Ribosome-binding factor A, here from Hyphomicrobiales, is a bacterial protein that helps the small ribosomal subunit mature. The site considered is a run of loops flanked by helical surfaces, where exposed nonpolar side chains lie among charged ones.

The target sequence is: MSRQHHNGGEPSQRMLRVAELVRQVMSELLARGDINDPILTSHVISVPQVRMSPDLKLATIYVMPLGGKDVKEVVQALESHKKYLRGEISQKINMKFAPEIRFRADEAFQQGARIDEILNSDKVKRDTAQPDDEADPSA

The starting design, a 64-residue minibinder, is: MNKYERKIAMALAIWRELSEKYGKIIRESGSEELRELAQRVWDRMNRNFDMTLALLAELAREAQ

Structure prediction before any mutation:
């Protein structure tokens, strides 16, 4: 017997079903690429996860531009089209009440950026770690 | 070639670049922590590449 946190699990099952529907619709909308926005058309954008609030009024849509480049610009572009995207999602999942949507970067990109920072920092340290007469300069 | 096939080509080019980058880190970094982090990140990126390529391939077939 598993224990449940939410008085019977139906809200959790409904949350998971709605989240997966939103994820599928959003993934297809981005893959079809019908938004005429140069940031969105120049990237291949995946949607690894959607999380619904328990009341189903907010969908947090996690996005991953392949390659990990321009993540902030992609999120901003998606936010600028959120009214259109919300309408498309509502129509395709046939809900009377469309959830509010927000976009966030998938956490794997943050860890990839972390790896890049570590690699760049280590390279700079090696390049500047010469023994030297240049302790000068005053720094 | 339809737009989905062009997006597939773009995704594969990105995949090749990242596979080389992460493969190098995983094989050659002296830091076990960095190798393990890179492996976890790469595994997740690979799953996302697989899902995205499957979707694009389906859309490409529908566009035929």
């Amino acid at each position: 017997m598993s224990r449940q946190h939410h008085n019977g699990g139906e809200p959790s099952q409904r949350m998971l079903r709605v989240a997966e529907l939103v994820r599928q619709v959003m993934s297809e909308l981005l893959a079809r690429g019908d938004i005429n926005d140069p940031i969105l058309t120049s990237h291949v954008i995946s949607v690894p996860q959607v999380r619904m609030s328990p009341d189903l009024k907010l969908a947090t849509i996690y996005v991953m531009p392949l390659g990990g480049k321009d993540v902030k610009e992609v999120v901003q572009a998606l936010e600028s089209h959120k009214k259109y995207l919300r309408g498309e999602i509502s129509q395709k999942i046939n809900m009377k009440f469309a959830p509010e949507i927000r976009f966030r970067a998938d956490e794997a990109f943050q860890q990839g950026a972390r790896i890049d920072e570590i690699l760049n920092s280590d390279k700079v340290k090696r390049d500047t770690a010469q023994p030297d007469d240049e302790a000068d300069p005053s720094a | 070639m339809n737009k989905y096939e062009r997006k597939i080509a773009m995704a594969l080019a990105i995949w090749r670049e990242l596979s080389e980058k992460y493969g190098k880190i995983i094989r050659e970094s002296g830091s076990e922590e960095l190798r393990e982090l890179a492996q976890r990140v790469w595994d997740r990126m690979n799953r996302n590449f697989d899902m995205t390529l499957a979707l694009l391939a389906e859309l490409a077939r529908e566009a035929q």

The binder lays two helices, joined by a loop, across the site. On one flank they meet the target helix bearing Ser27, Ala31 and Arg32, in the middle the loop residues Val44, Pro48, Leu66 and Gly67, and on the other flank the helix that includes Gln111, Ile115 and Asp116. All structures and effects on binding described here are estimates from computer modelling, and none has been measured. Each trial makes one mutation in the current lead, which is initially the starting design, and only improvements are carried forward.

The first trial puts leucine in place of Lys21, a residue of the binder's first helix that forms a salt bridge with the target's Asp116. The prediction places this variant far below the current lead. The model no longer settles on a reliable binding arrangement, so no new contacts can be described. Leucine cannot pair with a carboxylate, and the lost charge pair is probably important for holding this end of the binder in position.

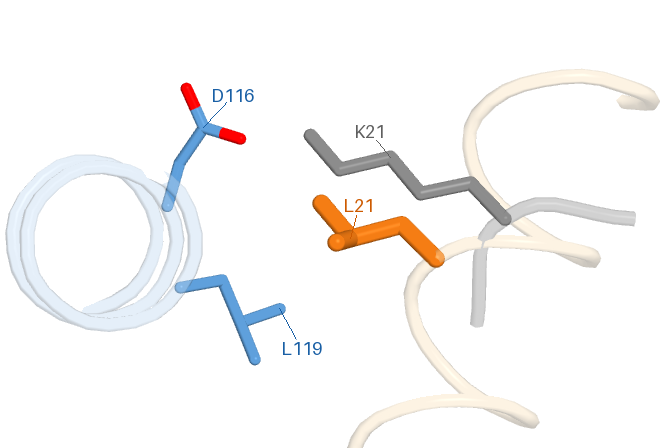
Leucine in place of Lys21 near Asp116 and Leu119, with the old side chain gray, the new one orange and target residues blue. These views use one predicted model apiece and draw its polar contacts as dashes; the text goes by what most predictions agree on, which may be fewer bonds.

In the second helix, the next trial has isoleucine in place of Leu59, which rests against the target's Ala31 and Arg32. In this binder, the mutation is not expected to alter binding appreciably. Isoleucine reaches both of the same residues, suggesting that this patch accepts a nonpolar side chain of this size with either branching pattern.

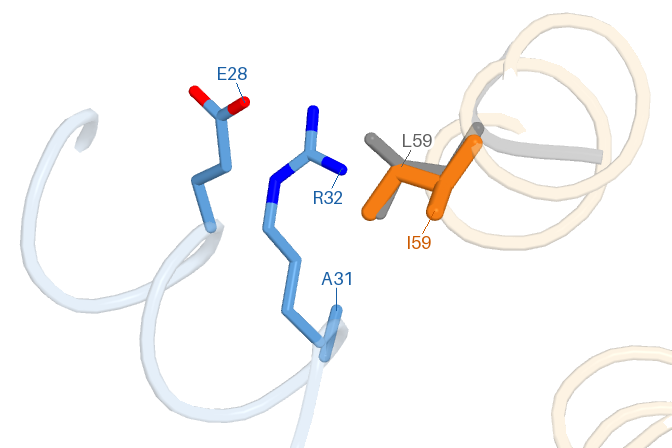
Isoleucine in place of Leu59, beside the target's Glu28, Ala31 and Arg32.

Nearer the middle of that helix, valine is tried in place of Phe49, whose ring lies on the target's Leu66. With valine present, predicted binding is maintained. The smaller side chain still meets Leu66, although the binder's Thr52 loses its contact there. A full aromatic ring appears unnecessary at this position.

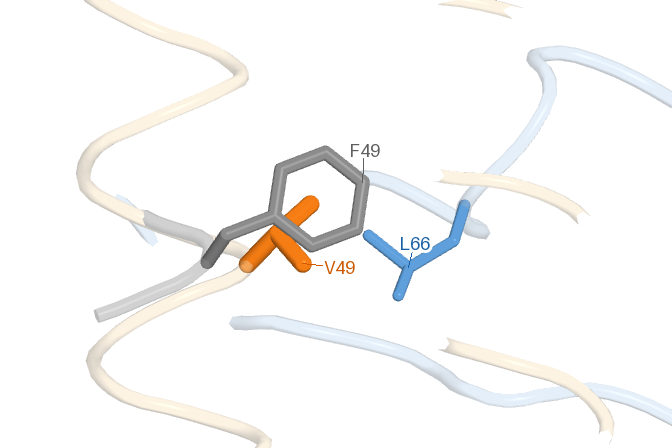
Valine in place of Phe49, next to the target's Leu66.

One turn along, a trial sets glycine in place of Thr52, another neighbor of the target's Leu66. The calculation ranks the variant below the current lead. Glycine keeps no consistent contact with the target. Since that contact disappears harmlessly in the valine variant, the cost may owe more to glycine's flexibility, which tends to destabilize a helix.

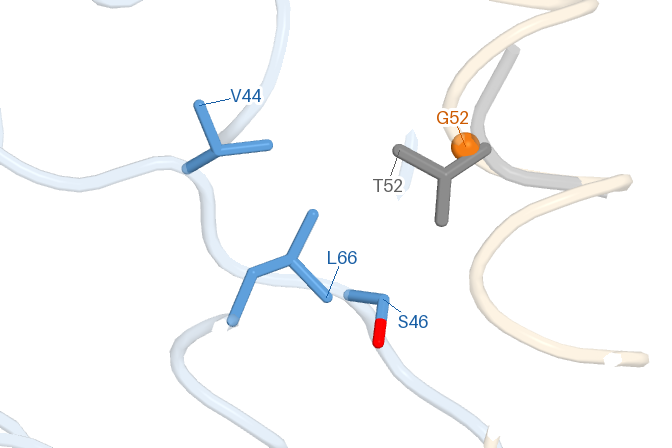
Glycine in place of Thr52, with the target's Val44, Ser46 and Leu66.

Near the binder's amino terminus comes tryptophan in place of Tyr4, which leans on the target's Arg32. This mutation is predicted to reduce binding. Tryptophan preserves the Arg32 contact and even adds a hydrogen bond to the backbone of the target's Ala31, so the contacts do not explain the decline. An extra hydrogen bond is no guarantee of a better design.

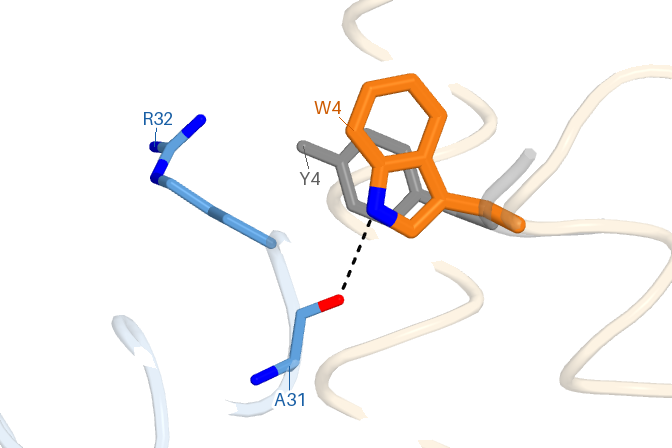
Tryptophan in place of Tyr4, beside the target's Ala31 and Arg32.

At the other end of the first helix, leucine is tested in place of Ile25, which touches the target's Leu119. With this exchange, modelled binding stays about the same. Leucine takes over the contact, and the two isomers presumably offer Leu119 much the same hydrocarbon surface.

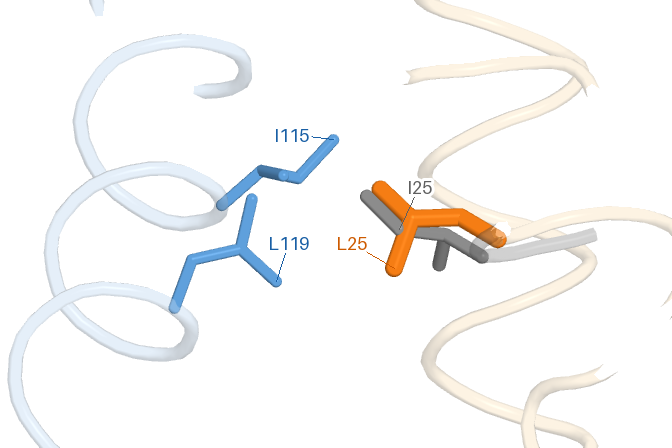
Leucine in place of Ile25, near the target's Ile115 and Leu119.

The next trial introduces phenylalanine in place of Leu55, a second-helix residue seated against the target's Ser27 and Ala31. The model puts this design far below the current lead. The ring lies on Ser27 and Glu28 and no longer meets Ala31, while the binder's Glu62 loses its salt bridge to Arg32. A likely reading is that the rigid ring is too bulky to sit well against this target helix.

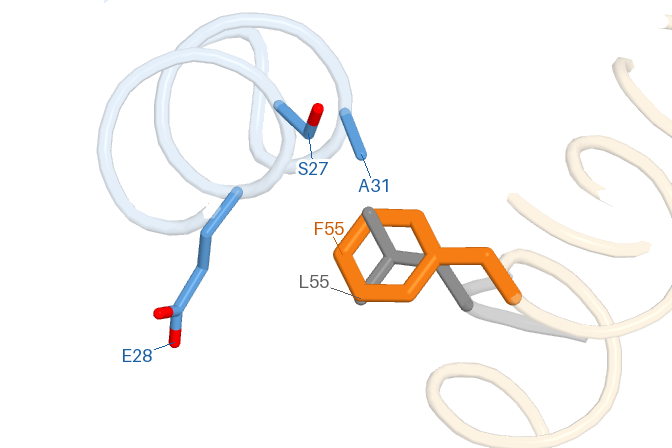
Phenylalanine in place of Leu55, facing the target's Ser27, Glu28 and Ala31.

Early in the second helix, a trial places glutamate in place of Leu34, which covers the target's Ile115 and Ile118. The computed effect on binding is negligible. Glutamate retains only Ile118, and the binder's Ile25 now reaches Ile115. Elsewhere, its Leu18 loses contact with Gly67 and its Val41 with Ile115. The position may be exposed enough for the carboxylate to stay in water while the carbon stem touches the target.

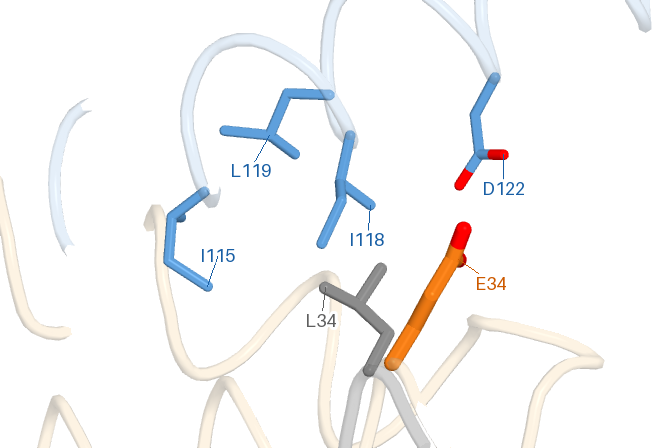
Glutamate in place of Leu34, with the target's Ile115, Ile118, Leu119 and Asp122.

The binder's connecting loop receives lysine in place of Gly30, which has no persistent contact with the target. With lysine there, binding is expected to hold steady. The new residue also stays clear of the target and probably faces solvent. A distant contact, between the binder's Leu56 and the target's Ala31, lapses without evident cost.

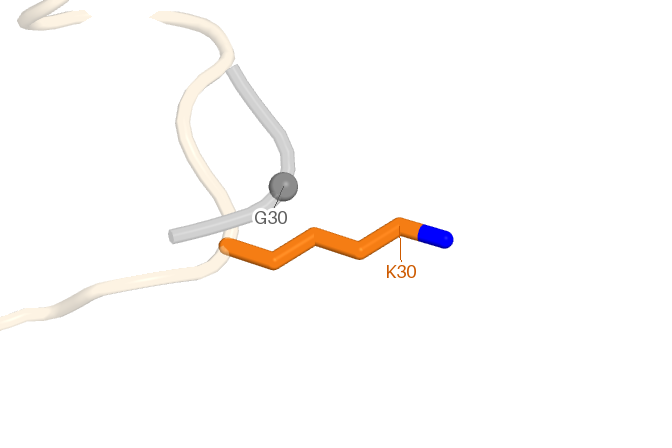
Lysine in place of Gly30, with no target residue close enough to be drawn.

Back in the first helix, methionine is tried in place of Lys3, which donates a hydrogen bond to the backbone of the target's Arg32 and forms a salt bridge with Asp34. The prediction leaves this variant level with the current lead. Methionine makes neither polar interaction and only grazes Ala31 and Arg32. Unlike the pair made by Lys21, this one seems dispensable, perhaps because water competes effectively for charges near the end of the chain.

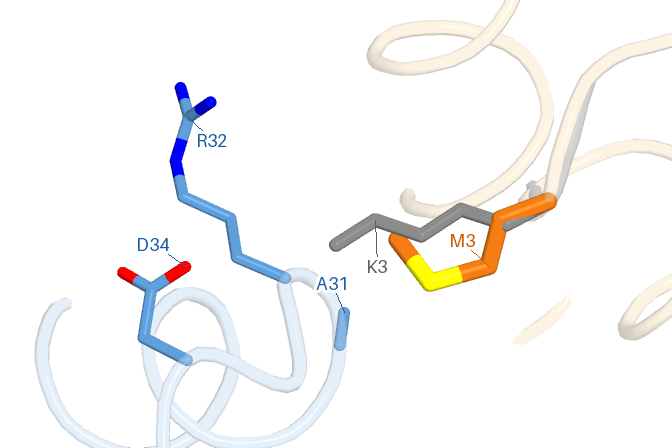
Methionine in place of Lys3, near the target's Ala31, Arg32 and Asp34.

Another trial has alanine in place of Leu55, the binder residue that meets Ser27 and Ala31. In this binder, alanine lowers predicted binding. Its methyl group just brushes Ala31, and a new contact between the binder's Asn48 and the target's Ser46 does not make up the difference. Taken with the phenylalanine result, this suggests a space suited to leucine, which alanine underfills and a ring crowds.

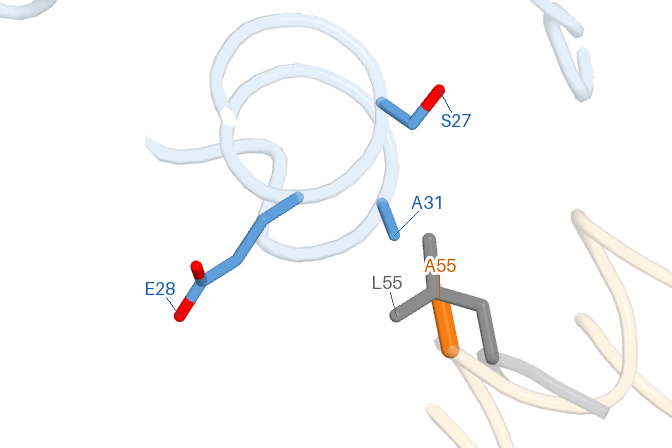
Alanine in place of Leu55, facing the target's Ser27, Glu28 and Ala31.

The following trial sets threonine in place of Phe49, over the target's Leu66. With threonine installed, computed binding is essentially unchanged. The new side chain makes only glancing contact with Leu66, and the binder's Leu18 and Thr52 slip away from Gly67 and Leu66, respectively. As with valine, the interface appears to depend little on bulk at this position.

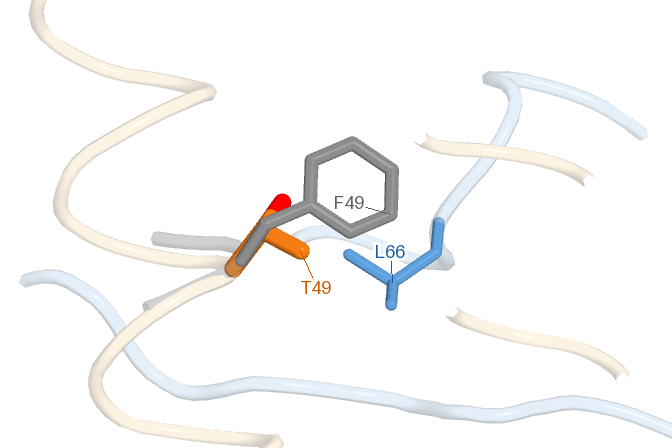
Threonine in place of Phe49, next to the target's Leu66.

Near the binder's carboxyl terminus, asparagine is tested in place of Glu62, the salt-bridge partner of the target's Arg32. The model rates the variant on a par with the current lead. Asparagine, shorter and neutral, makes no lasting target contact, and the binder's Thr52 again loses Leu66. This peripheral charge pair probably contributes little.

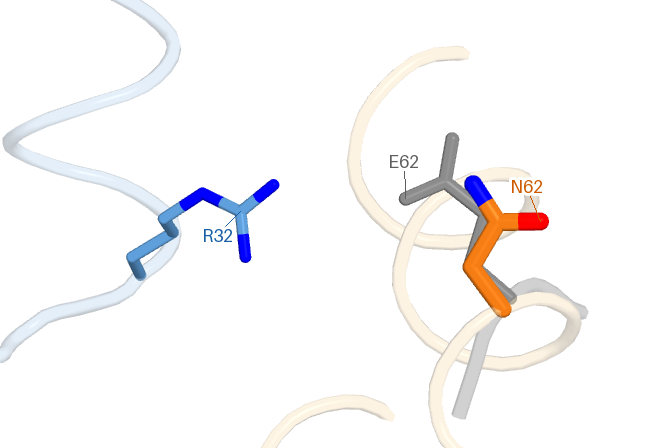
Asparagine in place of Glu62, near the target's Arg32.

A trial in the first helix puts phenylalanine in place of Leu18, which lies against the target's Gly67. This mutation is predicted to boost binding, and the variant becomes the current lead. The ring stays on Gly67, while other residues of the same helix gain partners on the target: Met10 meets His43, Ala11 meets Val44, and Glu17 forms a salt bridge with Lys69. The bridge from the binder's Glu62 to Arg32 is lost. Glycine leaves its backbone uncovered, and a flat ring may fit that surface well enough to seat the whole helix more closely.

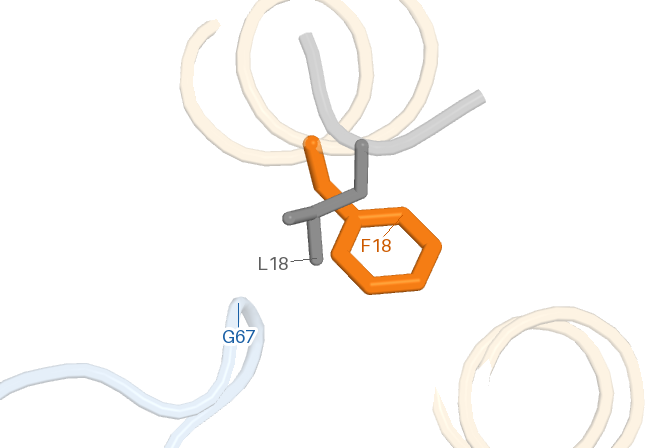
Phenylalanine in place of Leu18, against the target's Gly67.

With Phe18 retained, the next trial has tryptophan in place of Arg40, a second-helix residue that only skims the target's Gln111. Modelled binding remains about where it was. The indole spreads over Glu107, Ala108 and Gln111, and the binder's Met45 trades the target's Gly67 for Phe109. Covering this largely polar edge may cost as much in displaced water as it returns in packing, and Arg40 stays.

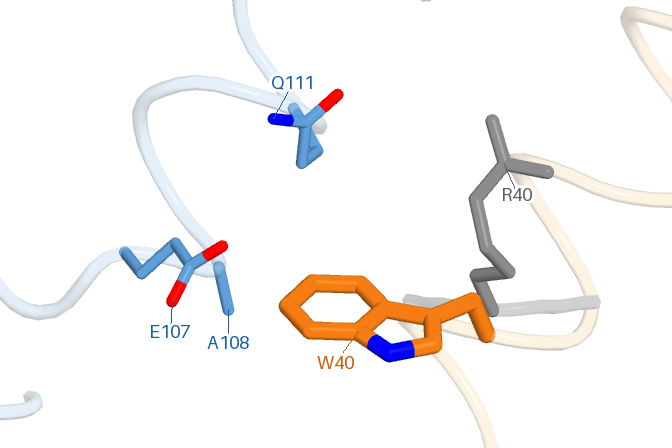
Tryptophan in place of Arg40, beside the target's Glu107, Ala108 and Gln111.

The adjacent position receives serine in place of Val41, which nestles against the target's Gln111 and Ile115. The calculation places this design below the current lead. Serine comes only into faint contact with Gln111, Gly112 and Ile115. Its small, polar side chain probably leaves unfilled a space that valine's two methyl groups occupy.

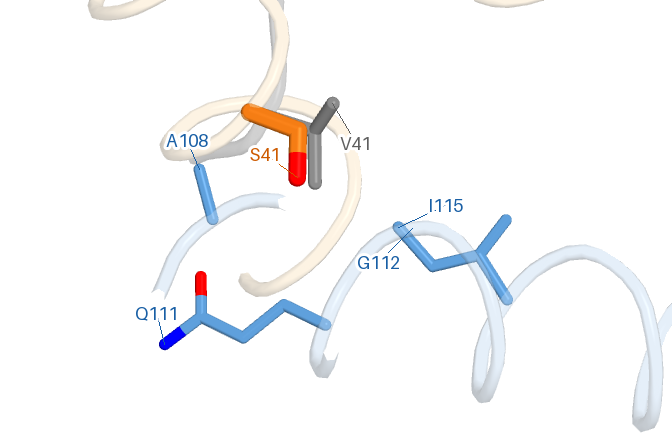
Serine in place of Val41, with the target's Ala108, Gln111, Gly112 and Ile115.

Midway along the second helix, tyrosine is tried in place of Asn48, which in the current lead touches the target's Ser46 and Pro48. In this binder, tyrosine is expected to strengthen binding, and it joins Phe18 in the current lead. It lies against the target's Pro48, Met64 and Asp106 and forms a hydrogen bond with Asp106. The binder's Tyr4 also gains contact with Ala31, and its Leu55 with Glu28. Tyrosine seems to match a mixed surface, offering a ring to proline and methionine and a hydroxyl to the aspartate.

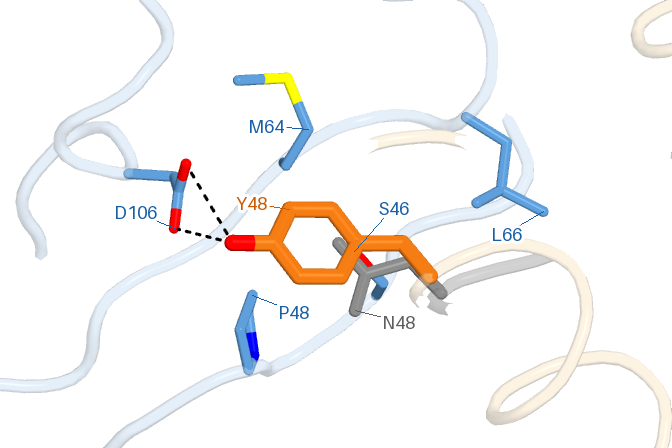
Tyrosine in place of Asn48, among the target's Ser46, Pro48, Met64, Leu66 and Asp106.

On this background, a trial again puts threonine in place of Phe49, which now touches both Leu66 and Gly67 of the target. With the mutation applied, predicted binding is maintained, so Phe49 stays. Threonine keeps only Leu66. The binder's Leu59 picks up Glu28, while its Lys3, Tyr4 and Leu55 lose their packing against Arg32, Ala31 and Glu28, respectively. The position appears tolerant even beside the new tyrosine.

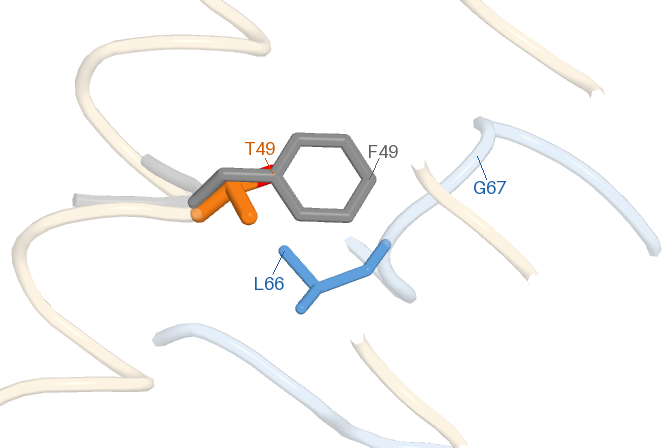
Threonine in place of Phe49, near the target's Leu66 and Gly67.

The best design overall carries phenylalanine in place of Leu18 and tyrosine in place of Asn48. It is predicted to bind far better than the starting design, and its interface is modelled with confidence.

Its sequence is: MNKYERKIAMALAIWREFSEKYGKIIRESGSEELRELAQRVWDRMNRYFDMTLALLAELAREAQ

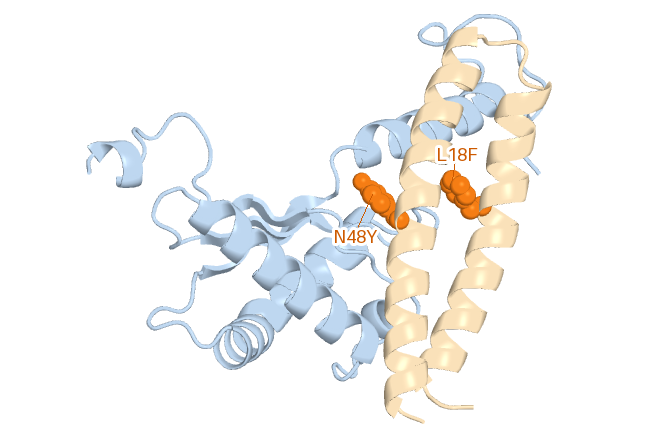
The whole final complex, with the target pale blue, the binder pale orange and the side chains that differ from the start as orange spheres.

For this target, the predictions favor aromatic side chains at two positions on the binder: phenylalanine at 18, over the target's Gly67, and tyrosine at 48, where it can cover Pro48 and Met64 and bond to Asp106. They also favor keeping lysine at 21 opposite Asp116, a compact nonpolar residue such as valine at 41 against Gln111 and Ile115, and leucine at 55 against the helix bearing Ser27. The binder's positions 3, 25, 30, 34, 40, 49, 59 and 62 tolerate the single substitutions tried, including those that remove peripheral salt bridges. The changes to avoid, by the same predictions, are trading the charge at 21 for hydrocarbon, markedly enlarging or shrinking the side chain at 55, and introducing serine at 41, glycine at 52 or tryptophan at 4.